Mutating a minibinder against a bacterial bS18 acetyltransferase

The target is the bacterial [ribosomal protein bS18]-alanine N-acetyltransferase, which acetylates the N-terminus of bS18.

Target sequence: MVDLGPDHLPRLMEIERRSFASPWREGDFLYWFGFTGALCLGWAEADGLVAYALGYRRDQSFHLTSLAVVPERRRQGVAWTLLQRVLRWAADQGATRCTLEVRATNGAALRLYARAGFRQMERRAGYYEDPPDDGVIMEIEIL

Starting 65-residue minibinder: MTLEEIAERLAERVEERGGPEEARRLVERLLEEPTEENFRALADYMFENEPSSLMGLSRPGEQEV

Predicted starting complex, target first:
């Protein structure tokens, strides 16, 4: 596991382009490197970064903004391991809750977060675009 | 990447998207003094206003596992 910074931008943007129809741009990532309480965590292997998690702490809550795994490493426990490290980091920073949003049609992510103990708090119609999708807001209590 | 380079990129983003007077003041301060404190102040402000502002994320975060 490695801490991500501006020097990782080219690889982060590459993973974004391979993962999402509307990838984040450089400016989106630059906020993360400046934001107080931000987590920028990567999983690196011999051939480079294969996954990352971005989130931030606000008060007693930690928000997991993005979690992405390159296509060839999906369904191999990478996201689960990274998520456990994220939750541990949040607890170490004093967070008592972790929140996230996810596409209502993203069955794999929904199952991952349910397995981890997240519960659905809200569904927001039309939260995502390209393609259109509802957003499911999920939360876990961190003890 | 240096704080000066980061400041220039964020200033361009704020200019491109438009924004409230406070965001522009924070960008000007960061450009004048590219310190970690001023970078954090701008980033924190933009996150606090992200839900209704195009100056924040270009889209909500995503999950692909």
């Amino acid at each position: 596991m490695v801490d991500l910074g501006p020097d990782h931008l080219p690889r982060l943007m590459e993973i974004e382009r391979r993962s999402f129809a509307s990838p984040w741009r450089e400016g989106d990532f630059l906020y993360w490197f400046g934001f107080t309480g931000a987590l920028c965590l990567g999983w690196a292997e011999a051939d480079g970064l294969v996954a990352y998690a971005l989130g931030y702490r606000r008060d007693q809550s930690f928000h997991l903004t993005s979690l992405a795994v390159v296509p060839e490493r999906r369904r191999q426990g990478v996201a689960w391991t990274l998520l456990q490290r994220v939750l541990r980091w949040a607890a170490d920073q004093g967070a008592t809750r972790c929140t996230l949003e996810v596409r209502a049609t993203n069955g794999a992510a929904l199952r991952l977060y349910a397995r981890a103990g997240f519960r659905q708090m809200e569904r927001r119609a039309g939260y995502y675009e390209d393609p259109p999708d509802d957003g499911v807001i999920m939360e876990i209590e961190i003890l | 990447m240096t704080l000066e380079e980061i400041a220039e990129r964020l200033a361009e983003r704020v200019e491109e998207r438009g924004g409230p007077e406070e965001a522009r003041r924070l960008v000007e301060r960061l450009l004048e003094e590219p310190t970690e404190e001023n970078f954090r102040a701008l980033a924190d402000y933009m996150f606090e206003n992200e839900p209704s502002s195009l100056m924040g994320l270009s889209r909500p975060g995503e999950q692909e596992v």

The site on the target includes a hydrophobic stretch from L30 to F35, charged neighbours such as R25 and D28, and a strand running from T65 to V69. Every structure and outcome here comes from a prediction model, so real binding may differ. Each variant mutates the best binder so far, the incumbent, and is compared with it.

1. With R to N at position 9 and P to Y at position 60, the predicted effect is negative. Helix 1 loses a charge and a binder loop loses a rigid proline, but neither this variant nor the start is placed reliably on the target, so contacts cannot explain the result.

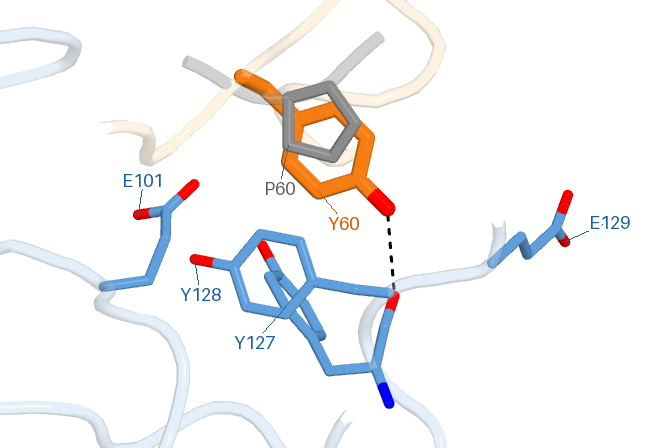
P to Y at position 60, old side chain gray and new orange, with target E101, Y127, Y128 and E129 in blue. These views use one predicted model apiece and draw its polar contacts as dashes; the text follows the consensus of the predictions, so the two can differ.

2. L to F at position 10 plus A to P at position 43 makes the modelled interaction weaker. The binding geometry remains uncertain. Proline could disturb helix 3, though its effect is not isolated.

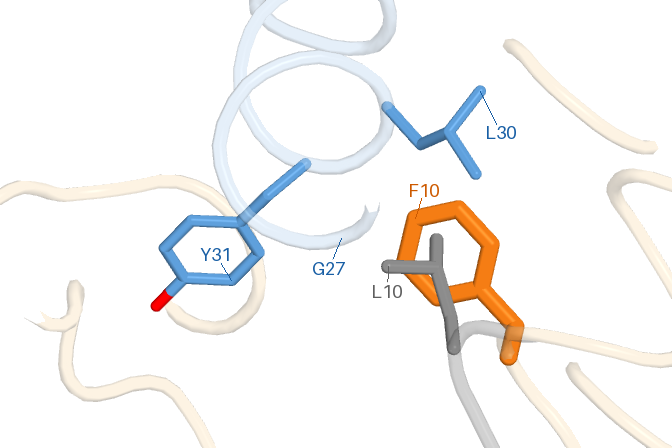
L to F at position 10, with target G27, L30 and Y31.

3. The variant with F to G at position 39 and Q to E at position 63 is predicted to bind more weakly. It removes an aromatic ring from helix 3 and adds an acid to the binder's strand, again with no dependable contacts to interpret.

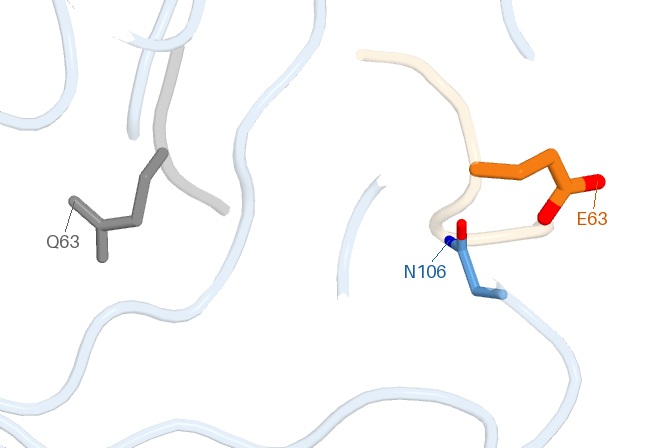
Q to E at position 63 near target N106, with the old binder laid onto the new pose.

4. With D to N at position 44 and E to R at position 64, the modelled interaction gets stronger, and this becomes the incumbent. The binder now adopts a defined pose. Its N44 touches target F35 and hydrogen bonds to T36. Binder R64 pairs backbones with target L67 and V69, lies against S19, F20 and R74, and hydrogen bonds to the S19 backbone. Removing two acids may suit this site, even though R64 sits near the like charge of target R74. Neither mutation can be credited alone.

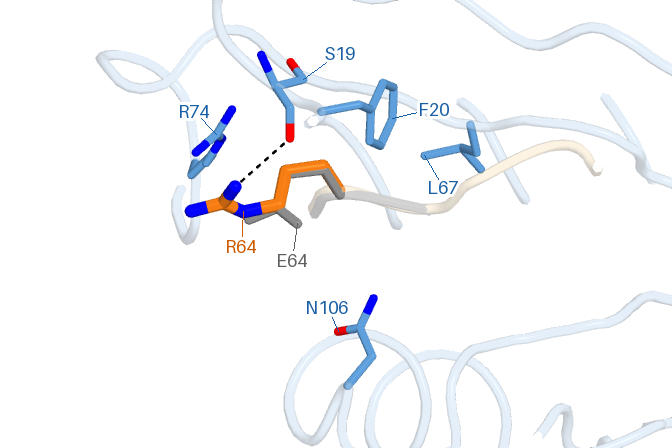
E to R at position 64, with target S19, F20, L67 and R74.

5. After A to L at position 43 and F to L at position 47, the modelled interface deteriorates sharply. In the incumbent, binder A43 fits against target Y31, G34 and F35, while binder F47 sits among target Y31, W32, F35 and Y56. The variant loses its defined pose, perhaps through crowding at 43, loss of the ring at 47, or both.

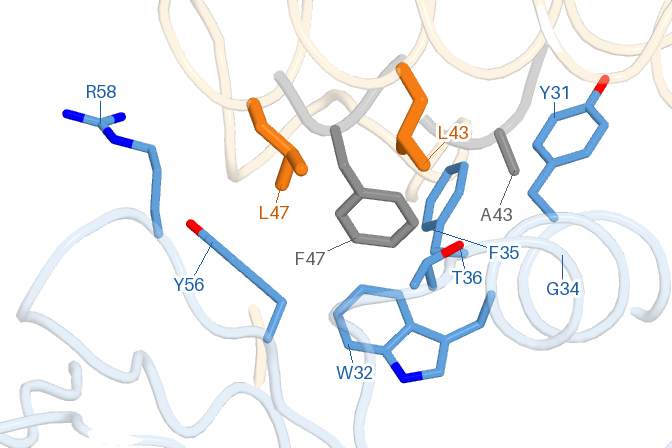
F to L at position 47 and A to L at position 43, with target Y31, W32, G34, F35 and Y56.

6. For I to K at position 6 with F to I at position 47, the predicted effect is strongly negative. Lysine puts a charge where binder I6 meets target P6, and isoleucine cannot offer the target's aromatic cluster a flat ring. Either could explain why the binder no longer docks convincingly.

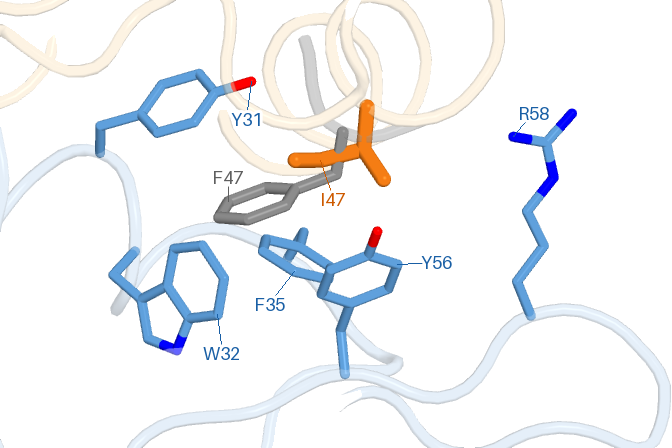
F to I at position 47, with target Y31, W32, F35 and Y56.

7. E to Q at position 16 and R to I at position 40 weaken the modelled interaction. In the incumbent, binder E16 forms a salt bridge with target R25, and binder R40 hydrogen bonds to the backbone of target G34. Glutamine lacks the charge and isoleucine the side-chain donor, which may be why the placement becomes uncertain.

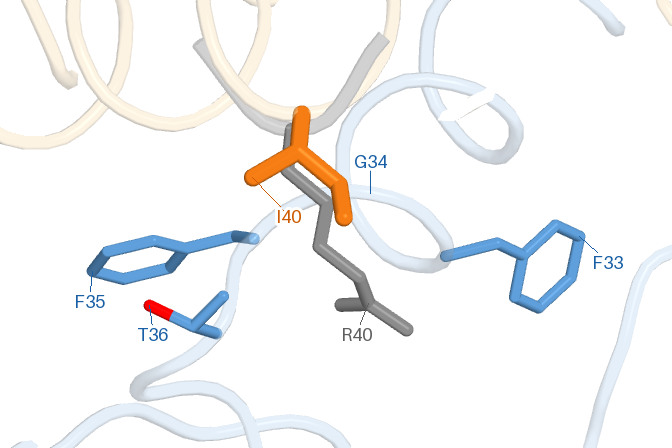
R to I at position 40, with target F33, G34, F35 and T36.

8. With A to N at position 43 and S to Y at position 58, the binder is predicted to bind much more weakly. No reliable pose remains. Asparagine may be too large for alanine's place beside target Y31 and G34, and tyrosine may disrupt the hydrogen bonding between binder S58 and target D28.

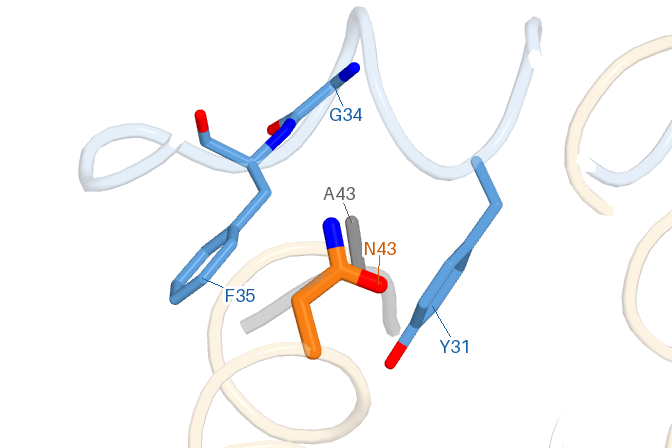
A to N at position 43, with target Y31, G34 and F35.

9. F to W at position 39 improves the modelled interface and is carried forward. The phenylalanine in helix 3 contacts target L30, F33 and G34. Tryptophan keeps F33 and G34, reaches P6, and hydrogen bonds to the L30 backbone. Some neighbouring contacts shift too, but the likely advantage is a larger ring that covers more hydrophobic surface while supplying an NH donor.

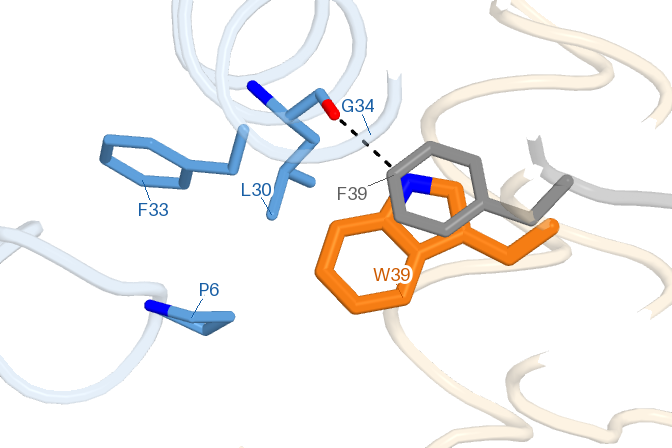
F to W at position 39, with target P6, L30, F33 and G34.

10. L to I at position 54 with E to H at position 62 has a positive predicted effect, giving a new incumbent. Binder I54 meets target Y31, where leucine has no consistent partner. In the binder's strand, H62 keeps the backbone pairing with target T65 and L67 and the contact with F20. It gives up glutamate's salt bridge to target R103 and contact with Y128, instead hydrogen bonding to target E16 and resting against W24 and S66. Either mutation could supply the gain.

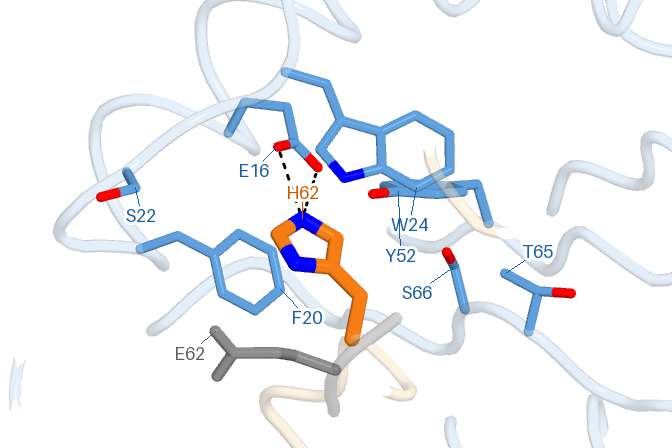
E to H at position 62, with target E16, F20, W24, T65 and S66.

11. With G to S at position 56 and Q to N at position 63, the modelled interaction gets weaker. Binder N63 retains glutamine's contacts and adds a hydrogen bond to target Y113, which offers no obvious reason for a decline. The loop may be responsible: S56 loses glycine's glancing contacts, and neighbouring binder M55 loses its contact with target D28 and its backbone hydrogen bond to W32.

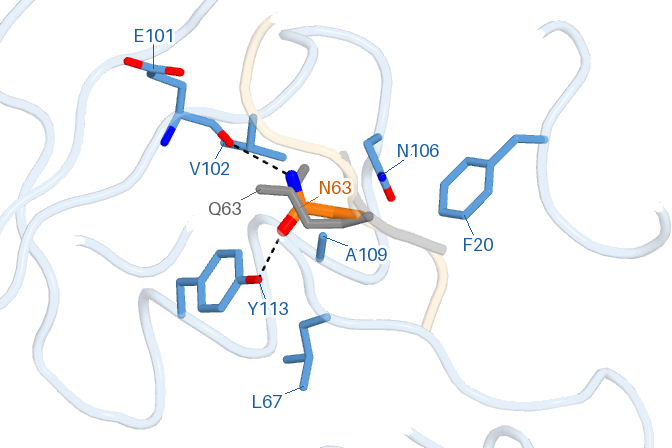
Q to N at position 63, with target E101, V102, N106 and Y113.

12. N to D at position 44 and H to E at position 62, both reversions, give a variant predicted to bind more weakly. Binder D44 still hydrogen bonds to target T36. Binder E62 regains target R103 and Y128 but loses target E16, W24 and S66. That hints that histidine's partners are worth more than the salt bridge, although the restored charge at 44 could also matter.

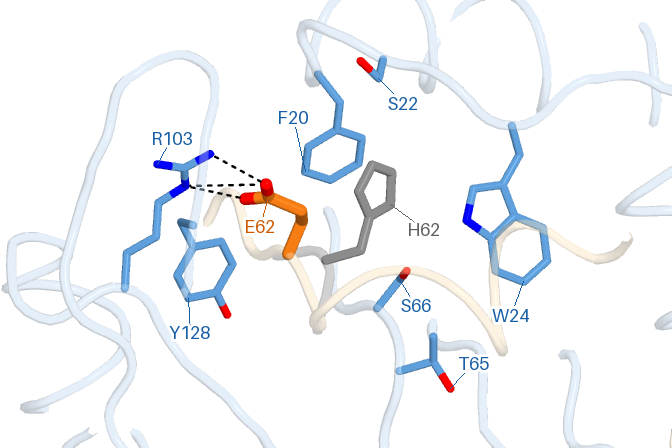
H to E at position 62, with target F20, W24, R103 and Y128.

13. R to D at position 13 leaves the modelled interaction essentially unchanged, so the incumbent stays. In helix 1, arginine forms a salt bridge with target D28 but also lies near the positive target R25. Aspartate drops both, keeps the contact with target Y31 and adds a hydrogen bond to it. The gains and losses plausibly cancel.

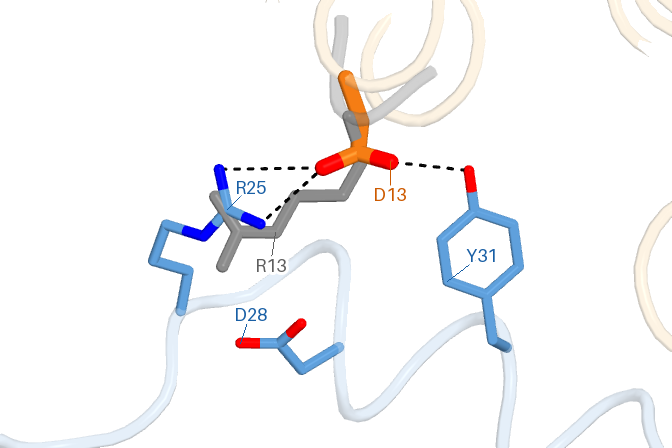
R to D at position 13, with target R25, D28 and Y31.

14. With L to Y at position 10, the modelled interface deteriorates severely. Leucine nestles against target L30 and Y31, whereas tyrosine stays against Y31 but hydrogen bonds to the L30 backbone. Binder W39 loses its own hydrogen bond and packing with L30, and binder E16 loses its salt bridge to target R25. Tyrosine seems to compete with W39, so its new bond comes at the expense of existing ones.

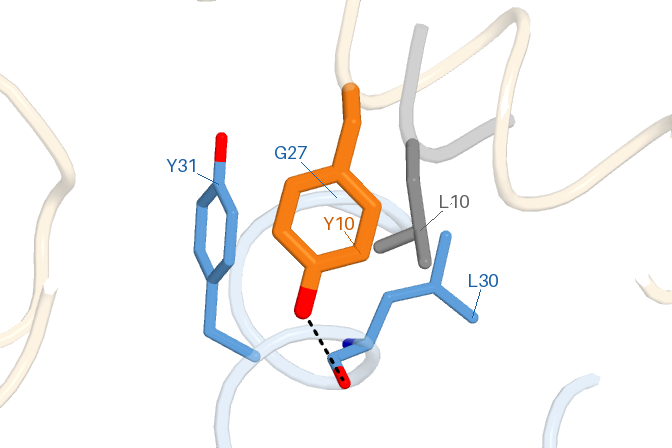
L to Y at position 10, with target G27, L30 and Y31.

15. R to A at position 40 plus I to Y at position 54 has a negative predicted effect. Alanine loses arginine's hydrogen bond to the target G34 backbone and only grazes that residue. Tyrosine, despite its size, merely brushes target D28 and Y31, whereas isoleucine sits against Y31. Both positions appear to fit less well.

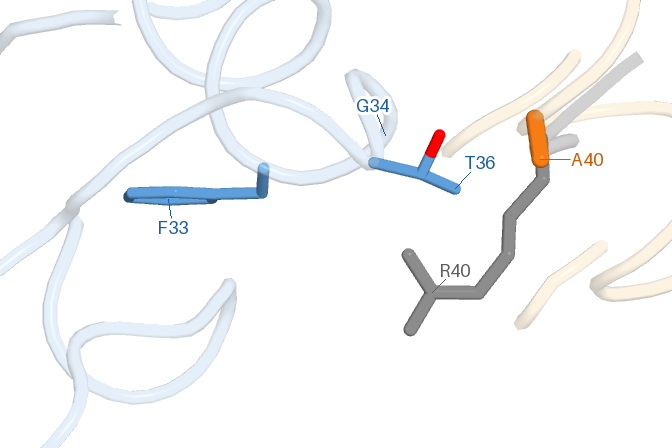
R to A at position 40, with target F33, G34 and T36.

16. With A to S at position 43 and Q to V at position 63, the variant is predicted to bind more tightly and becomes the incumbent. Serine stays against target Y31 and G34 and adds a hydrogen bond to the Y31 backbone, with little extra bulk. Valine keeps the backbone hydrogen bond to target N106 but loses glutamine's contacts with E101, V102 and Y113. Nearby, binder G61 gains backbone pairing with target T65. The benefit could come from the hydroxyl, a better-seated strand, or both.

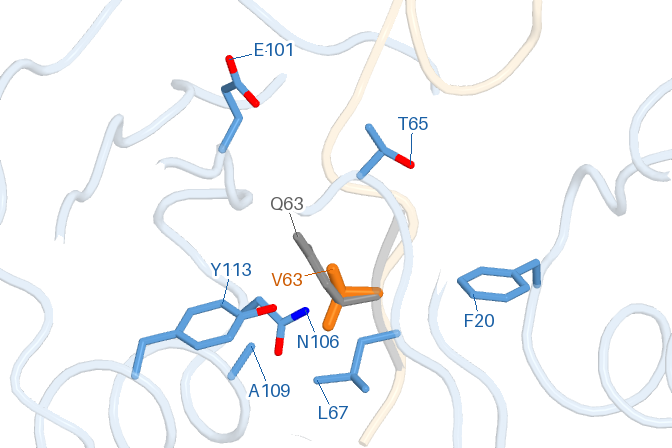
Q to V at position 63, with target T65, E101, N106 and Y113.

17. R to M at position 13 and S to K at position 43 make the modelled interaction far weaker. Methionine touches target G27 in place of D28 and Y31. Lysine keeps only target G34, and binder W39 loses target P6, F33 and its hydrogen bond to L30. Since position 13 tolerates aspartate, the long lysine displacing helix 3 is the likelier cause, though it is not tested alone.

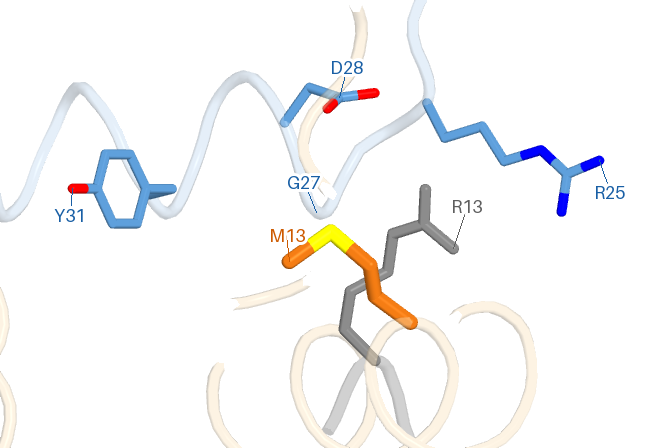
R to M at position 13, with target R25, G27, D28 and Y31.

The best design is variant 16, which is predicted to bind far more tightly than the start and has a confidently modelled interface. Its mutations leave W39, S43, N44, I54, H62, V63 and R64 in the binder.

Final sequence: MTLEEIAERLAERVEERGGPEEARRLVERLLEEPTEENWRALSNYMFENEPSSIMGLSRPGHVRV

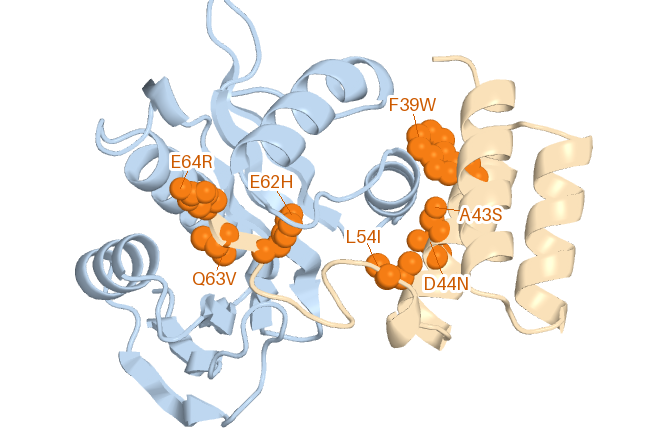
The final complex, target pale blue and binder pale orange, with side chains that differ from the start as orange spheres.

The predictions favor a binder that covers the target's L30 to F35 stretch with its helices and pairs a strand with target T65 to V69. On the binder's helices, they favor a large ring with a donor at 39, leucine at 10, a small residue such as serine at 43, and an aromatic at 47. Binder R40 and N44 add hydrogen bonds along the edge, and I54 adds aliphatic contact with target Y31. In the binder's strand, the favored combination is histidine at 62, valine at 63 and arginine at 64, with backbone hydrogen bonds preserved.

The predictions disfavor tyrosine at binder position 10, bulk or proline at 43, aliphatic replacements at 47, nonpolar residues at 40, and restoring the acids at 44 and 62. Of these preferences, only those at 10 and 39 rest on single mutations, and the rest are inferred from pairs.